Reading a nanobody interface on a DsrE family protein

The target is a DsrE family protein from Pseudomonadota, and the binder is a nanobody, a single antibody domain that reaches its target mainly through three loops, CDR1, CDR2 and CDR3. Residues in both chains are numbered sequentially from the first one shown.

Target sequence: MPKIVIHIFHADESSLGTGSHLAERIRQIKDERGLALEVYVFGPAEKALMNPDFSTFNTAIDGLVKEGIAVYTCIDIAKAIAAEEAFRARGIQMAYARDKFSEYALEGATVIGF

Starting nanobody sequence: QVQLQESGGGLVQAGDSLRLSCTTSGSTFSKLAMGWFRQAPGEEREFGASIIFTDITFYADSVKGRFTISRDNAKNTVYLQMNSLKAEDTAVYYCAAGKGMGPFTEDRAEYWGQGTQVTVSS

A model of the two together, with the target as the first chain:
């Protein structure tokens, strides 16, 4: 099954907004189009997951998880910002970026960066 | 400024249920994390339950499965449904509010209510 990975790195309004919106739009059509979807939130965008001032972004990410989409974050950043318990409770998964992006490359996944 | 007012406390028998309410006044209820802390006589105030604005909930182990936190944005109110009450649940229950996307801690609470007494007799 072809996989799309939405990688959200930058924490500017456009990157967070477009990245999370595209992920939601793909989620809506993925089954009828025969696609797998994953989201990887990294860098400054991962820190935004712990800041409620980024309310549209956090709502979008928690909504994707509720609908069964795997959302990953970098485990090292999660530790550095003490987010592990919060991410676990929100159903946000933590993994080394090297491991996930290596896996994506080996699978031939399409990775779209924001 | 946010002001919090608790209600619903009282005296009940072990095994009974109670529902606490905490109504906010002022702006921005829908973007706050809301929570309940409790303080038994002679004890430190301890975390009970909290809910962030995306409706993810957190519970202390001592109340997990018995207490349910929920929110109603239209009424600017957070609720604590307390079932299967035990004598050890006797405490003053405080509503608290602040910003956060994780477990609510006392040091992150920016606003506090005055507290409502819950007494559970055996």
């Amino acid at each position: 099954m072809p996989k799309i990975v939405i990688h959200i790195f930058h924490a500017d309004e456009s990157s967070l907004g477009t990245g999370s919106h595209l992920a939601e739009r793909i989620r809506q059509i993925k089954d009828e189009r025969g696609l797998a979807l994953e989201v990887y939130v990294f860098g400054p965008a991962e820190k935004a997951l712990m800041n409620p001032d980024f309310s549209t972004f956090n709502t979008a990410i928690d909504g994707l998880v509720k609908e069964g989409i795997a959302v990953y974050t970098c485990i090292d950043i999660a530790k550095a910002i003490a987010a592990e318990e919060a991410f676990r409770a929100r159903g946000i998964q933590m993994a080394y970026a090297r491991d996930k992006f290596s896996e994506y490359a080996l699978e031939g996944a399409t990775v779209i960066g924001f | 400024q946010v002001q919090l007012q608790e209600s619903g406390g009282g005296l009940v028998q072990a095994g009974d249920s109670l529902r606490l309410s905490c109504t906010t006044s002022g702006s921005t209820f829908s973007k706050l994390a809301m929570g309940w802390f409790r303080q038994a006589p002679g004890e430190e105030r301890e975390f009970g339950a909290s809910i962030i604005f995306t409706d993810i909930t957190f519970y202390a182990d001592s109340v997990k499965g018995r207490f349910t936190i929920s929110r109603d944005n239209a009424k600017n109110t957070v609720y604590l449904q307390m079932n299967s009450l035990k004598a050890e649940d006797t405490a003053v229950y405080y509503c608290a509010a602040g910003k956060g996307m994780g477990p609510f801690t006392e040091d992150r609470a920016e606003y506090w209510g005055q507290g409502t007494q819950v007494t559970v007799s055996s």

Everything said here about structure or binding comes from a structure prediction model, not from a laboratory experiment. Whether any of these designs really binds is unknown.

The site on the target combines helix surface with loop. Its helices supply Leu49, Met50, Ser55, Asn58, Thr59, Asp62, Glu85, Ala86, Ala89 and Arg90; its loops supply Asn51, Pro52, Asp53 and Ala82. The site therefore offers greasy patches (Met50, Pro52, Ala86, Ala89), acidic groups (Asp53, Asp62, Glu85) and one basic group, Arg90.

In the starting model, CDR2 of the binder lies along the helices. Ile52 and Ile56 rest on target Arg90, Ile56 and Phe58 touch Ala89, Phe53 covers Pro52 and Ser55, and Thr54 hydrogen-bonds with Asp62. From CDR3, Lys99 forms a salt bridge with Asp53, Met101 sits among Met50, Pro52, Asn58 and Arg90, and Pro103 meets Glu85 and Ala86. This is the first baseline. Each design below changes the current baseline, and a design that improves on it takes its place.

The first design carries Gly102Phe/Phe104Leu, both in CDR3. It is expected to be a stronger binder and becomes the baseline. Gly102 only grazes target Met50 and Ala86, whereas Phe102 lies firmly against both. Residue 104 has no lasting contact before or after. Elsewhere, the salt bridge to Asp53 passes from binder Lys99 to Lys31 in CDR1. A likely reason for the gain is the hydrophobic surface that phenylalanine adds beside Met50 and Ala86, though the two replacements are not separated.

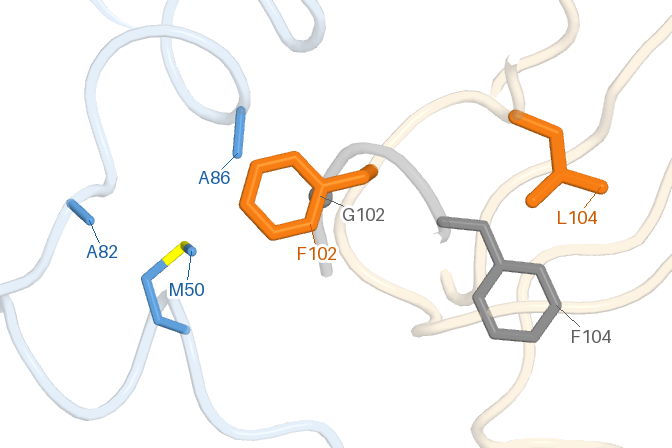
Gly102Phe and Phe104Leu with target Met50, Ala82 and Ala86; the old side chains are gray, the new ones orange and the target's residues blue. Here and below, any dashes link polar atoms that lie close in one sampled model; only those that persist from model to model count as bonds in the text.

The next design makes Phe53Gly/Phe58Tyr in CDR2. Its predicted affinity decreases sharply, and the baseline stays. In the baseline, Phe53 covers target Pro52, Asn58 and Arg90, while Phe58 rests on Ala89; the model finds no dependable placement for the changed binder. Glycine has no side chain with which to cover Pro52, which may account for much of the loss, but the tyrosine's share is unknown.

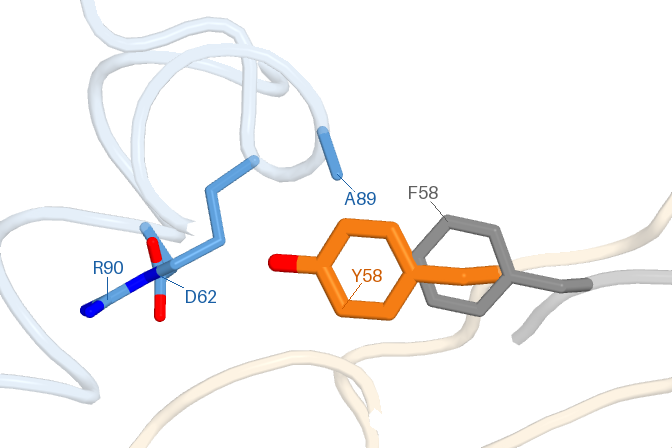
Phe58Tyr with target Asp62, Ala89 and Arg90.

The same two positions change again in Phe53His/Phe58Lys. This design underperforms the baseline in silico by a wide margin and is set aside. The two phenylalanines again give up their places on Pro52, Asn58 and Arg90 and on Ala89, and no reliable complex is predicted. Both new side chains are more polar than phenylalanine, which probably suits the greasy Pro52 and Ala89 poorly.

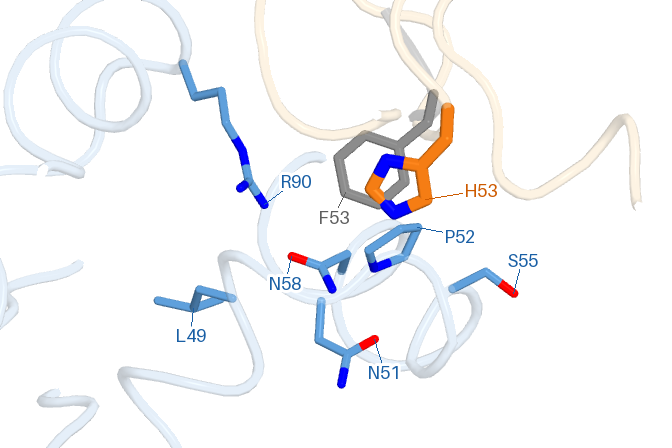
Phe53His with target Leu49, Asn51, Pro52, Ser55, Asn58 and Arg90.

In CDR3, the next design combines Met101Leu/Pro103Ile. It is expected to be a much weaker binder, so the baseline is kept. Met101 sits on target Met50 and Pro52, and Pro103 on Ala89, before the change; afterwards the model cannot settle on a binding arrangement. All the side chains involved are hydrophobic, so loss of greasy character is not the explanation. A change in shape may matter, but the contacts do not show which replacement is responsible.

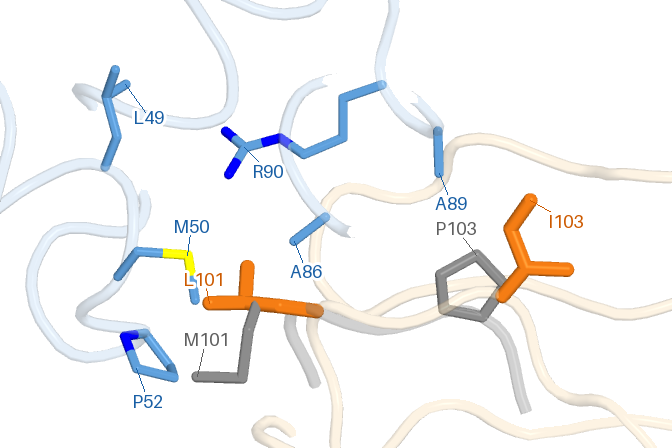
Met101Leu and Pro103Ile with target Leu49, Met50, Pro52, Ala86, Ala89 and Arg90.

Ile52Leu/Phe102Leu/Arg108Ile spans CDR2 and CDR3. Predicted affinity decreases greatly, and the baseline remains. There, Ile52 packs against target Arg90, Phe102 against Met50 and Ala86, and Arg108 forms a salt bridge with Glu85. The new model holds no trustworthy pose. Isoleucine carries no charge and cannot replace the salt bridge to Glu85, a plausible cause, although three replacements arrive together.

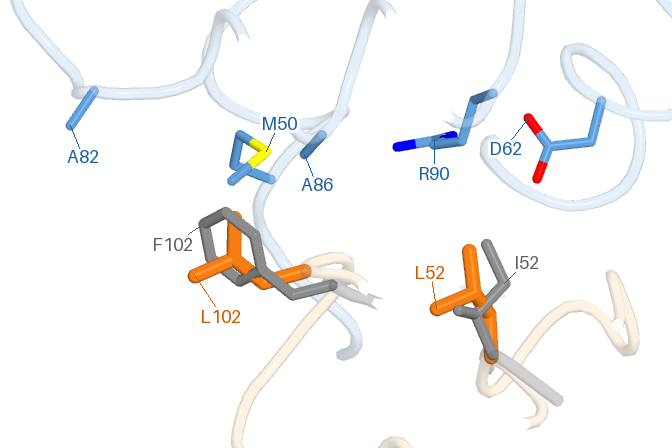
Phe102Leu and Ile52Leu with target Met50, Asp62, Ala82, Ala86 and Arg90.

Thr54Arg/Ile56Leu returns to CDR2. The design falls far below the baseline in silico and is not carried forward. Thr54 touches target Asn58 and Asp62 and hydrogen-bonds with Asp62, while Ile56 lies on Asp62 and Arg90. With the replacements, no interface is predicted with confidence. Arginine's positive charge might seem welcome beside Asp62, so the trouble may instead be its size, since it is far larger than threonine.

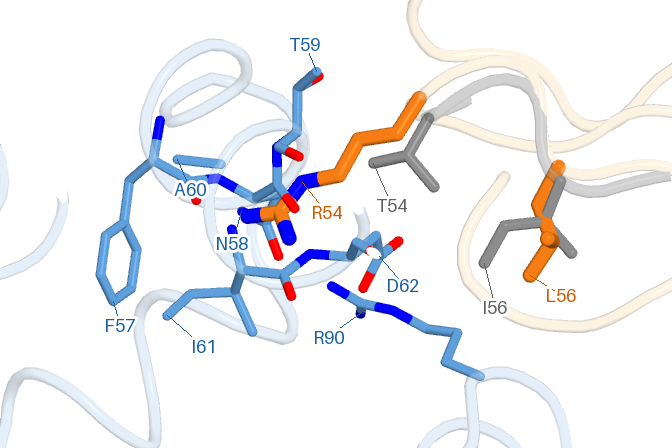
Thr54Arg and Ile56Leu, laid onto the earlier design's pose, with target Phe57, Asn58, Thr59, Ala60, Ile61, Asp62 and Arg90.

The next design makes Ile52Leu/Gly100Ile/Asp107Glu. It outperforms the baseline in silico by a large margin and replaces it. Leu52 keeps the contact with target Arg90 that Ile52 had. Ile100, where glycine touched nothing lastingly, now lightly meets Pro52, and residue 107 stays clear of the target throughout. Lys99 regains its contact with Pro52. The extra hydrophobic surface of Ile100 near Pro52 may help, but these modest shifts do not fully explain so large a gain. Ile52Leu also appeared in an earlier losing design, so it is unlikely to have been ruinous there by itself.

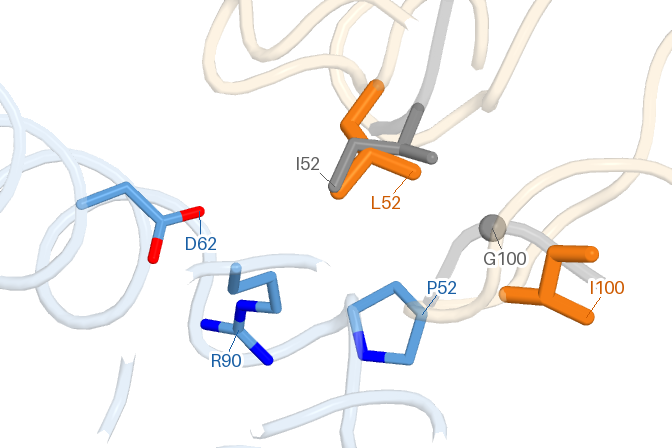
Ile52Leu and Gly100Ile with target Pro52, Asp62 and Arg90.

Phe53Arg/Pro103Ala is tested against this new baseline. It is expected to be a far weaker binder, and the baseline stands. Phe53 currently covers target Pro52, Ser55 and Asn58, and Pro103 rests on Ala89; neither contact survives in a model that can be trusted. Arginine puts a charge where a greasy ring had covered Pro52, a probable handicap, while the effect of trimming Pro103 to alanine cannot be judged separately.

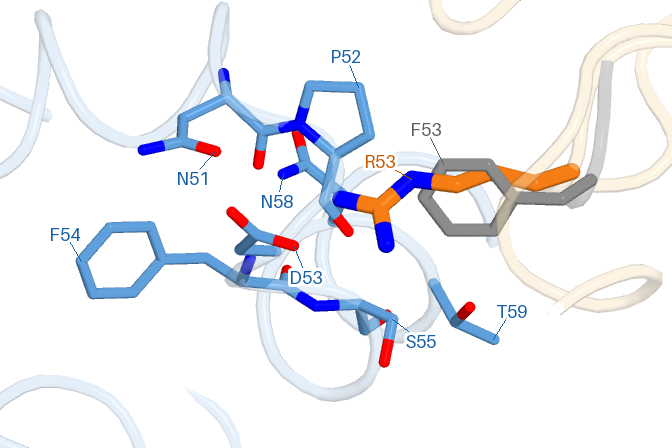
Phe53Arg, laid onto the earlier design's pose, with target Asn51, Pro52, Asp53, Phe54, Ser55, Asn58 and Thr59.

Leu52Val/Thr54Gln alters two neighbors in CDR2's reach. Predicted affinity drops steeply, leaving the baseline unchanged. Leu52 packs on target Arg90; Thr54 touches Asn58, Thr59 and Asp62 and hydrogen-bonds with Asp62. No firm pose is found for the variant. Glutamine can still hydrogen-bond, so polarity alone does not explain the result; its longer side chain may fit less well than compact threonine.

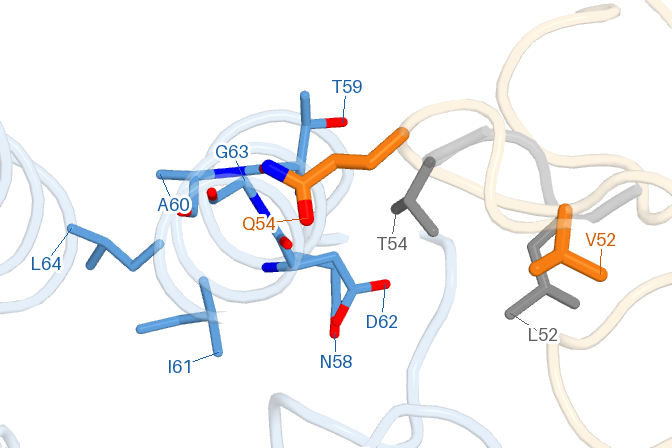
Thr54Gln and Leu52Val, laid onto the earlier design's pose, with target Asn58, Thr59, Ala60, Ile61, Asp62, Gly63 and Leu64.

Ser30Gln/Leu52Ile/Phe53Trp joins a CDR1 replacement to two in CDR2. This design underperforms badly in silico, and the baseline is retained. Ser30 only brushes target Ser55, Leu52 packs on Arg90, and Phe53 covers Pro52, Ser55 and Asn58. The model offers no convincing complex after the change. Ile52 was present in earlier baselines, so it is not an obvious culprit. Tryptophan keeps the aromatic character but is bulkier than phenylalanine, and may be too large here.

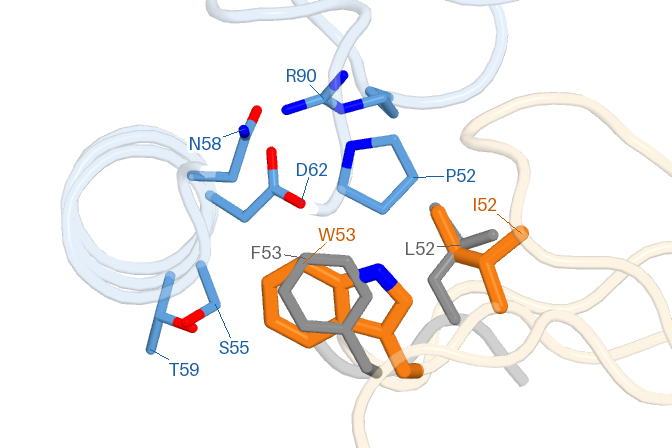
Phe53Trp and Leu52Ile with target Pro52, Ser55, Asn58, Thr59, Asp62 and Arg90.

Thr54Arg/Ile56His/Pro103Ile follows. It is expected to bind far more weakly, so the baseline holds. Thr54 has its hydrogen bond to target Asp62 and its contacts with Asn58 and Thr59, Ile56 lies on Asp62 and Arg90, and Pro103 on Ala89. None of this is recovered in a confident model. The large arginine is again a reasonable suspect, but with three replacements at once, the blame cannot be assigned.

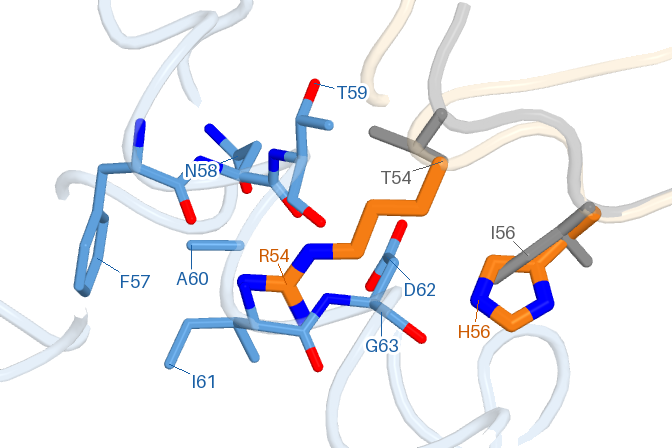
Thr54Arg and Ile56His, laid onto the earlier design's pose, with target Phe57, Asn58, Thr59, Ala60, Ile61, Asp62 and Gly63.

In CDR3, Lys99Tyr/Met101Trp/Arg108Asn changes three contact residues. Predicted affinity decreases severely, and the baseline is not displaced. Lys99 touches target Pro52 and pairs with Asp53, Met101 packs on Met50, Pro52 and Asn58, and Arg108 pairs with Glu85. The replacements leave no well-defined interface. Two positive charges facing acidic residues are lost together, which probably hurts, though tryptophan's bulk at 101 could also contribute.

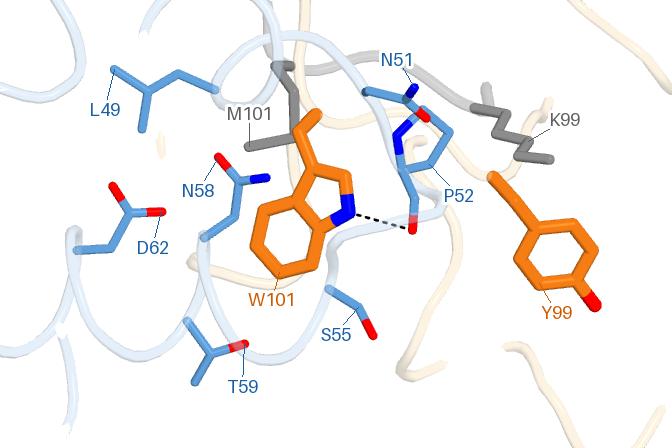
Met101Trp and Lys99Tyr with target Leu49, Asn51, Pro52, Ser55, Asn58, Thr59 and Asp62.

Lys31His/Thr54Met pairs CDR1 with CDR2. The design is much worse than the baseline in silico and goes no further. Lys31 forms a salt bridge with target Asp53, and Thr54 hydrogen-bonds with Asp62 while touching Asn58 and Thr59. The model loses any secure placement. Methionine lacks threonine's hydroxyl and cannot keep that hydrogen bond in the same way, a likely weakness; histidine, usually less charged than lysine, may add to it.

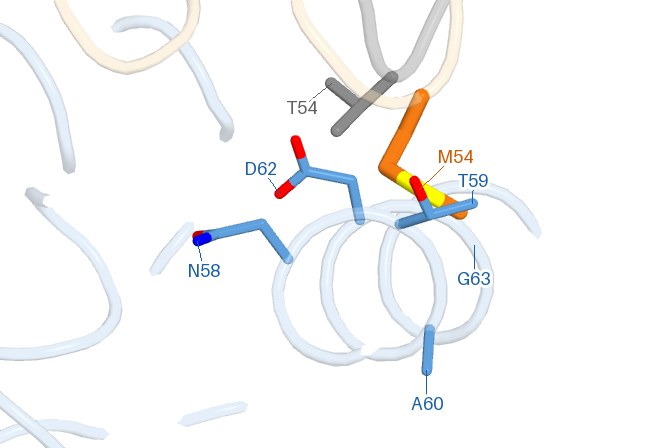
Thr54Met, laid onto the earlier design's pose, with target Asn58, Thr59, Ala60, Asp62 and Gly63.

Phe53His/Ile100Tyr brings histidine back to position 53 with a different partner. It is expected to be a far weaker binder, and the baseline carries on. Phe53 covers target Pro52, Ser55 and Asn58, and Ile100 lightly meets Pro52, but the variant yields no dependable pose. Histidine has now failed here in two combinations, consistent with its polar ring being a poor cover for Pro52. Tyrosine's effect remains unresolved.

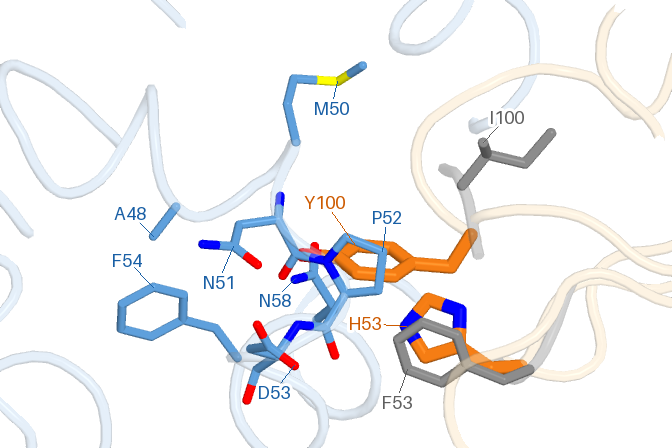
Phe53His and Ile100Tyr, laid onto the earlier design's pose, with target Ala48, Met50, Asn51, Pro52, Asp53, Phe54 and Asn58.

Ile56Pro/Phe102Met replaces one residue in CDR2 and one in CDR3. Predicted affinity is essentially unchanged, so the baseline is kept. Pro56 still touches target Asp62 but leaves Arg90; Met102 still packs on Glu85 and Ala86 but leaves Met50. Phe53 also loses Asn58, while binder Asp55 gains a salt bridge with target Lys66. Methionine is hydrophobic like phenylalanine, which may be why the contact with Ala86 persists.

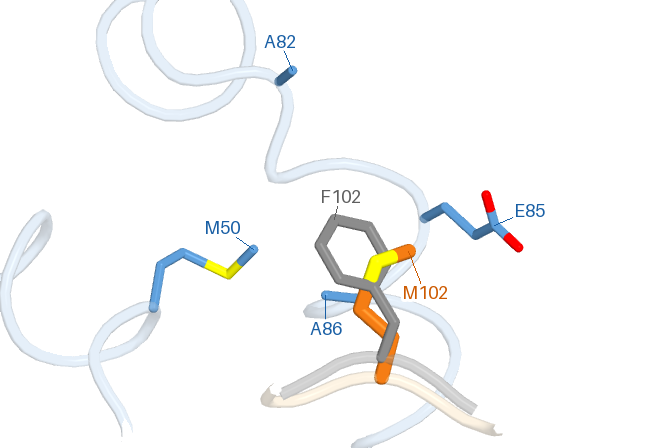
Phe102Met with target Met50, Ala82, Glu85 and Ala86.

Phe53Leu/Ile56Val shortens two hydrophobic side chains in CDR2. It outperforms the baseline in silico and becomes the new one. Leu53 still covers target Pro52 and Ser55 but no longer Asn58; Val56 stays on Asp62 but leaves Arg90. The design is thus predicted to improve while touching less, and the contacts do not explain why. They show only that smaller hydrophobic side chains can keep the central contacts.

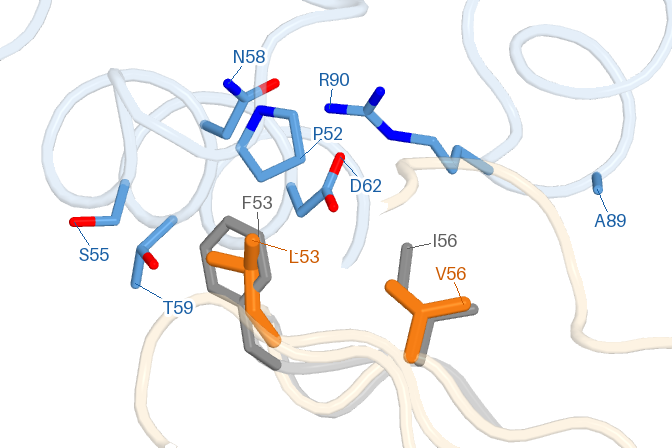
Phe53Leu and Ile56Val with target Pro52, Ser55, Asn58, Thr59, Asp62, Ala89 and Arg90.

Thr54Asn/Lys99Gly changes CDR2 and CDR3 together. Predicted affinity falls drastically, and the baseline is unchanged. Thr54 holds its hydrogen bond to target Asp62 and its contacts with Asn58 and Thr59, and Lys99 touches Pro52 and pairs with Asp53. No credible interface remains in the model. Glycine removes the charge that faces Asp53, a likely cost. Asparagine is close to threonine in size, so bulk does not explain any part it plays.

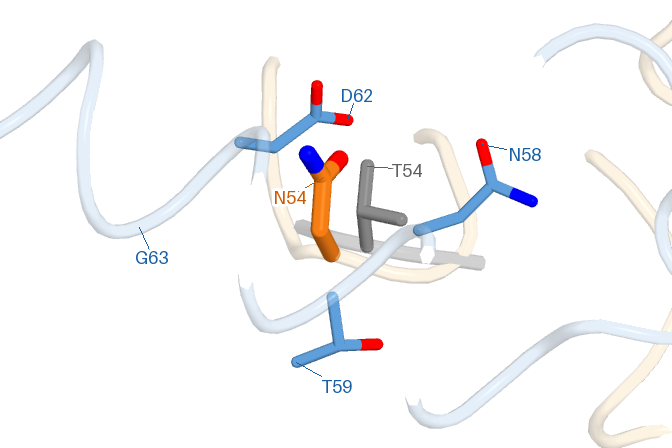
Thr54Asn, laid onto the earlier design's pose, with target Asn58, Thr59, Asp62 and Gly63.

The best design overall is therefore the one that introduced Phe53Leu/Ile56Val, built on the two earlier improvements. It is expected to be a far stronger binder than the starting nanobody, and its interface is predicted with confidence.

Final nanobody sequence: QVQLQESGGGLVQAGDSLRLSCTTSGSTFSKLAMGWFRQAPGEEREFGASILLTDVTFYADSVKGRFTISRDNAKNTVYLQMNSLKAEDTAVYYCAAGKIMFPLTEERAEYWGQGTQVTVSS

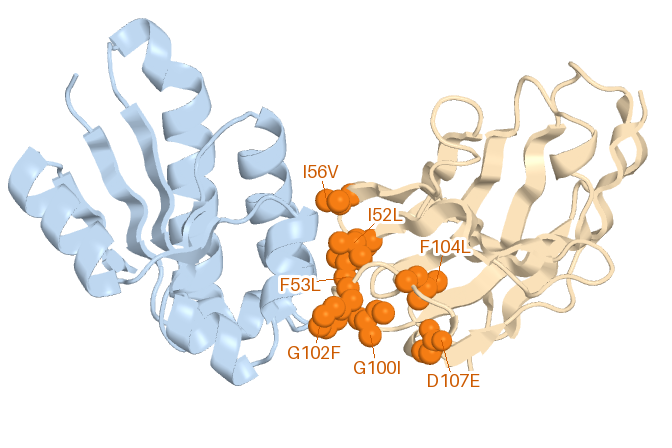
The whole final complex, with the target in pale blue, the binder in pale orange, and the side chains that differ from the start shown as orange spheres.

What does this target want from a binder? The predictions favor positive charge facing its acidic residues: Lys31 and Lys99 by Asp53, and Arg108 by Glu85. Every design that removes one of these charges fares far worse, though always alongside another replacement. Position 54 favors threonine, which is small and has both a hydroxyl and a methyl group; arginine, glutamine, methionine and asparagine all appear only in losing designs, each with companions.

Over Pro52 and Ser55, position 53 favors a hydrophobic side chain of moderate size. Phenylalanine serves and leucine sits in the best design, while glycine, histidine, arginine and tryptophan are best avoided. Position 102 favors a sizable hydrophobic residue near Ala86: phenylalanine is kept, methionine roughly holds level, and leucine is unproven. Position 56 accepts valine, with proline about even in its one combination. Leucine at 52 keeps contact with Arg90 in the best design. Phe58, Met101 and Pro103 are safest left alone, since every design that changes them loses, though none tests them singly.

The broad pattern is a greasy center framed by positive charges, and the predictions favor keeping both while adjusting hydrophobic size in small steps. Contact counting alone is a poor guide, because the last improvement came with fewer contacts.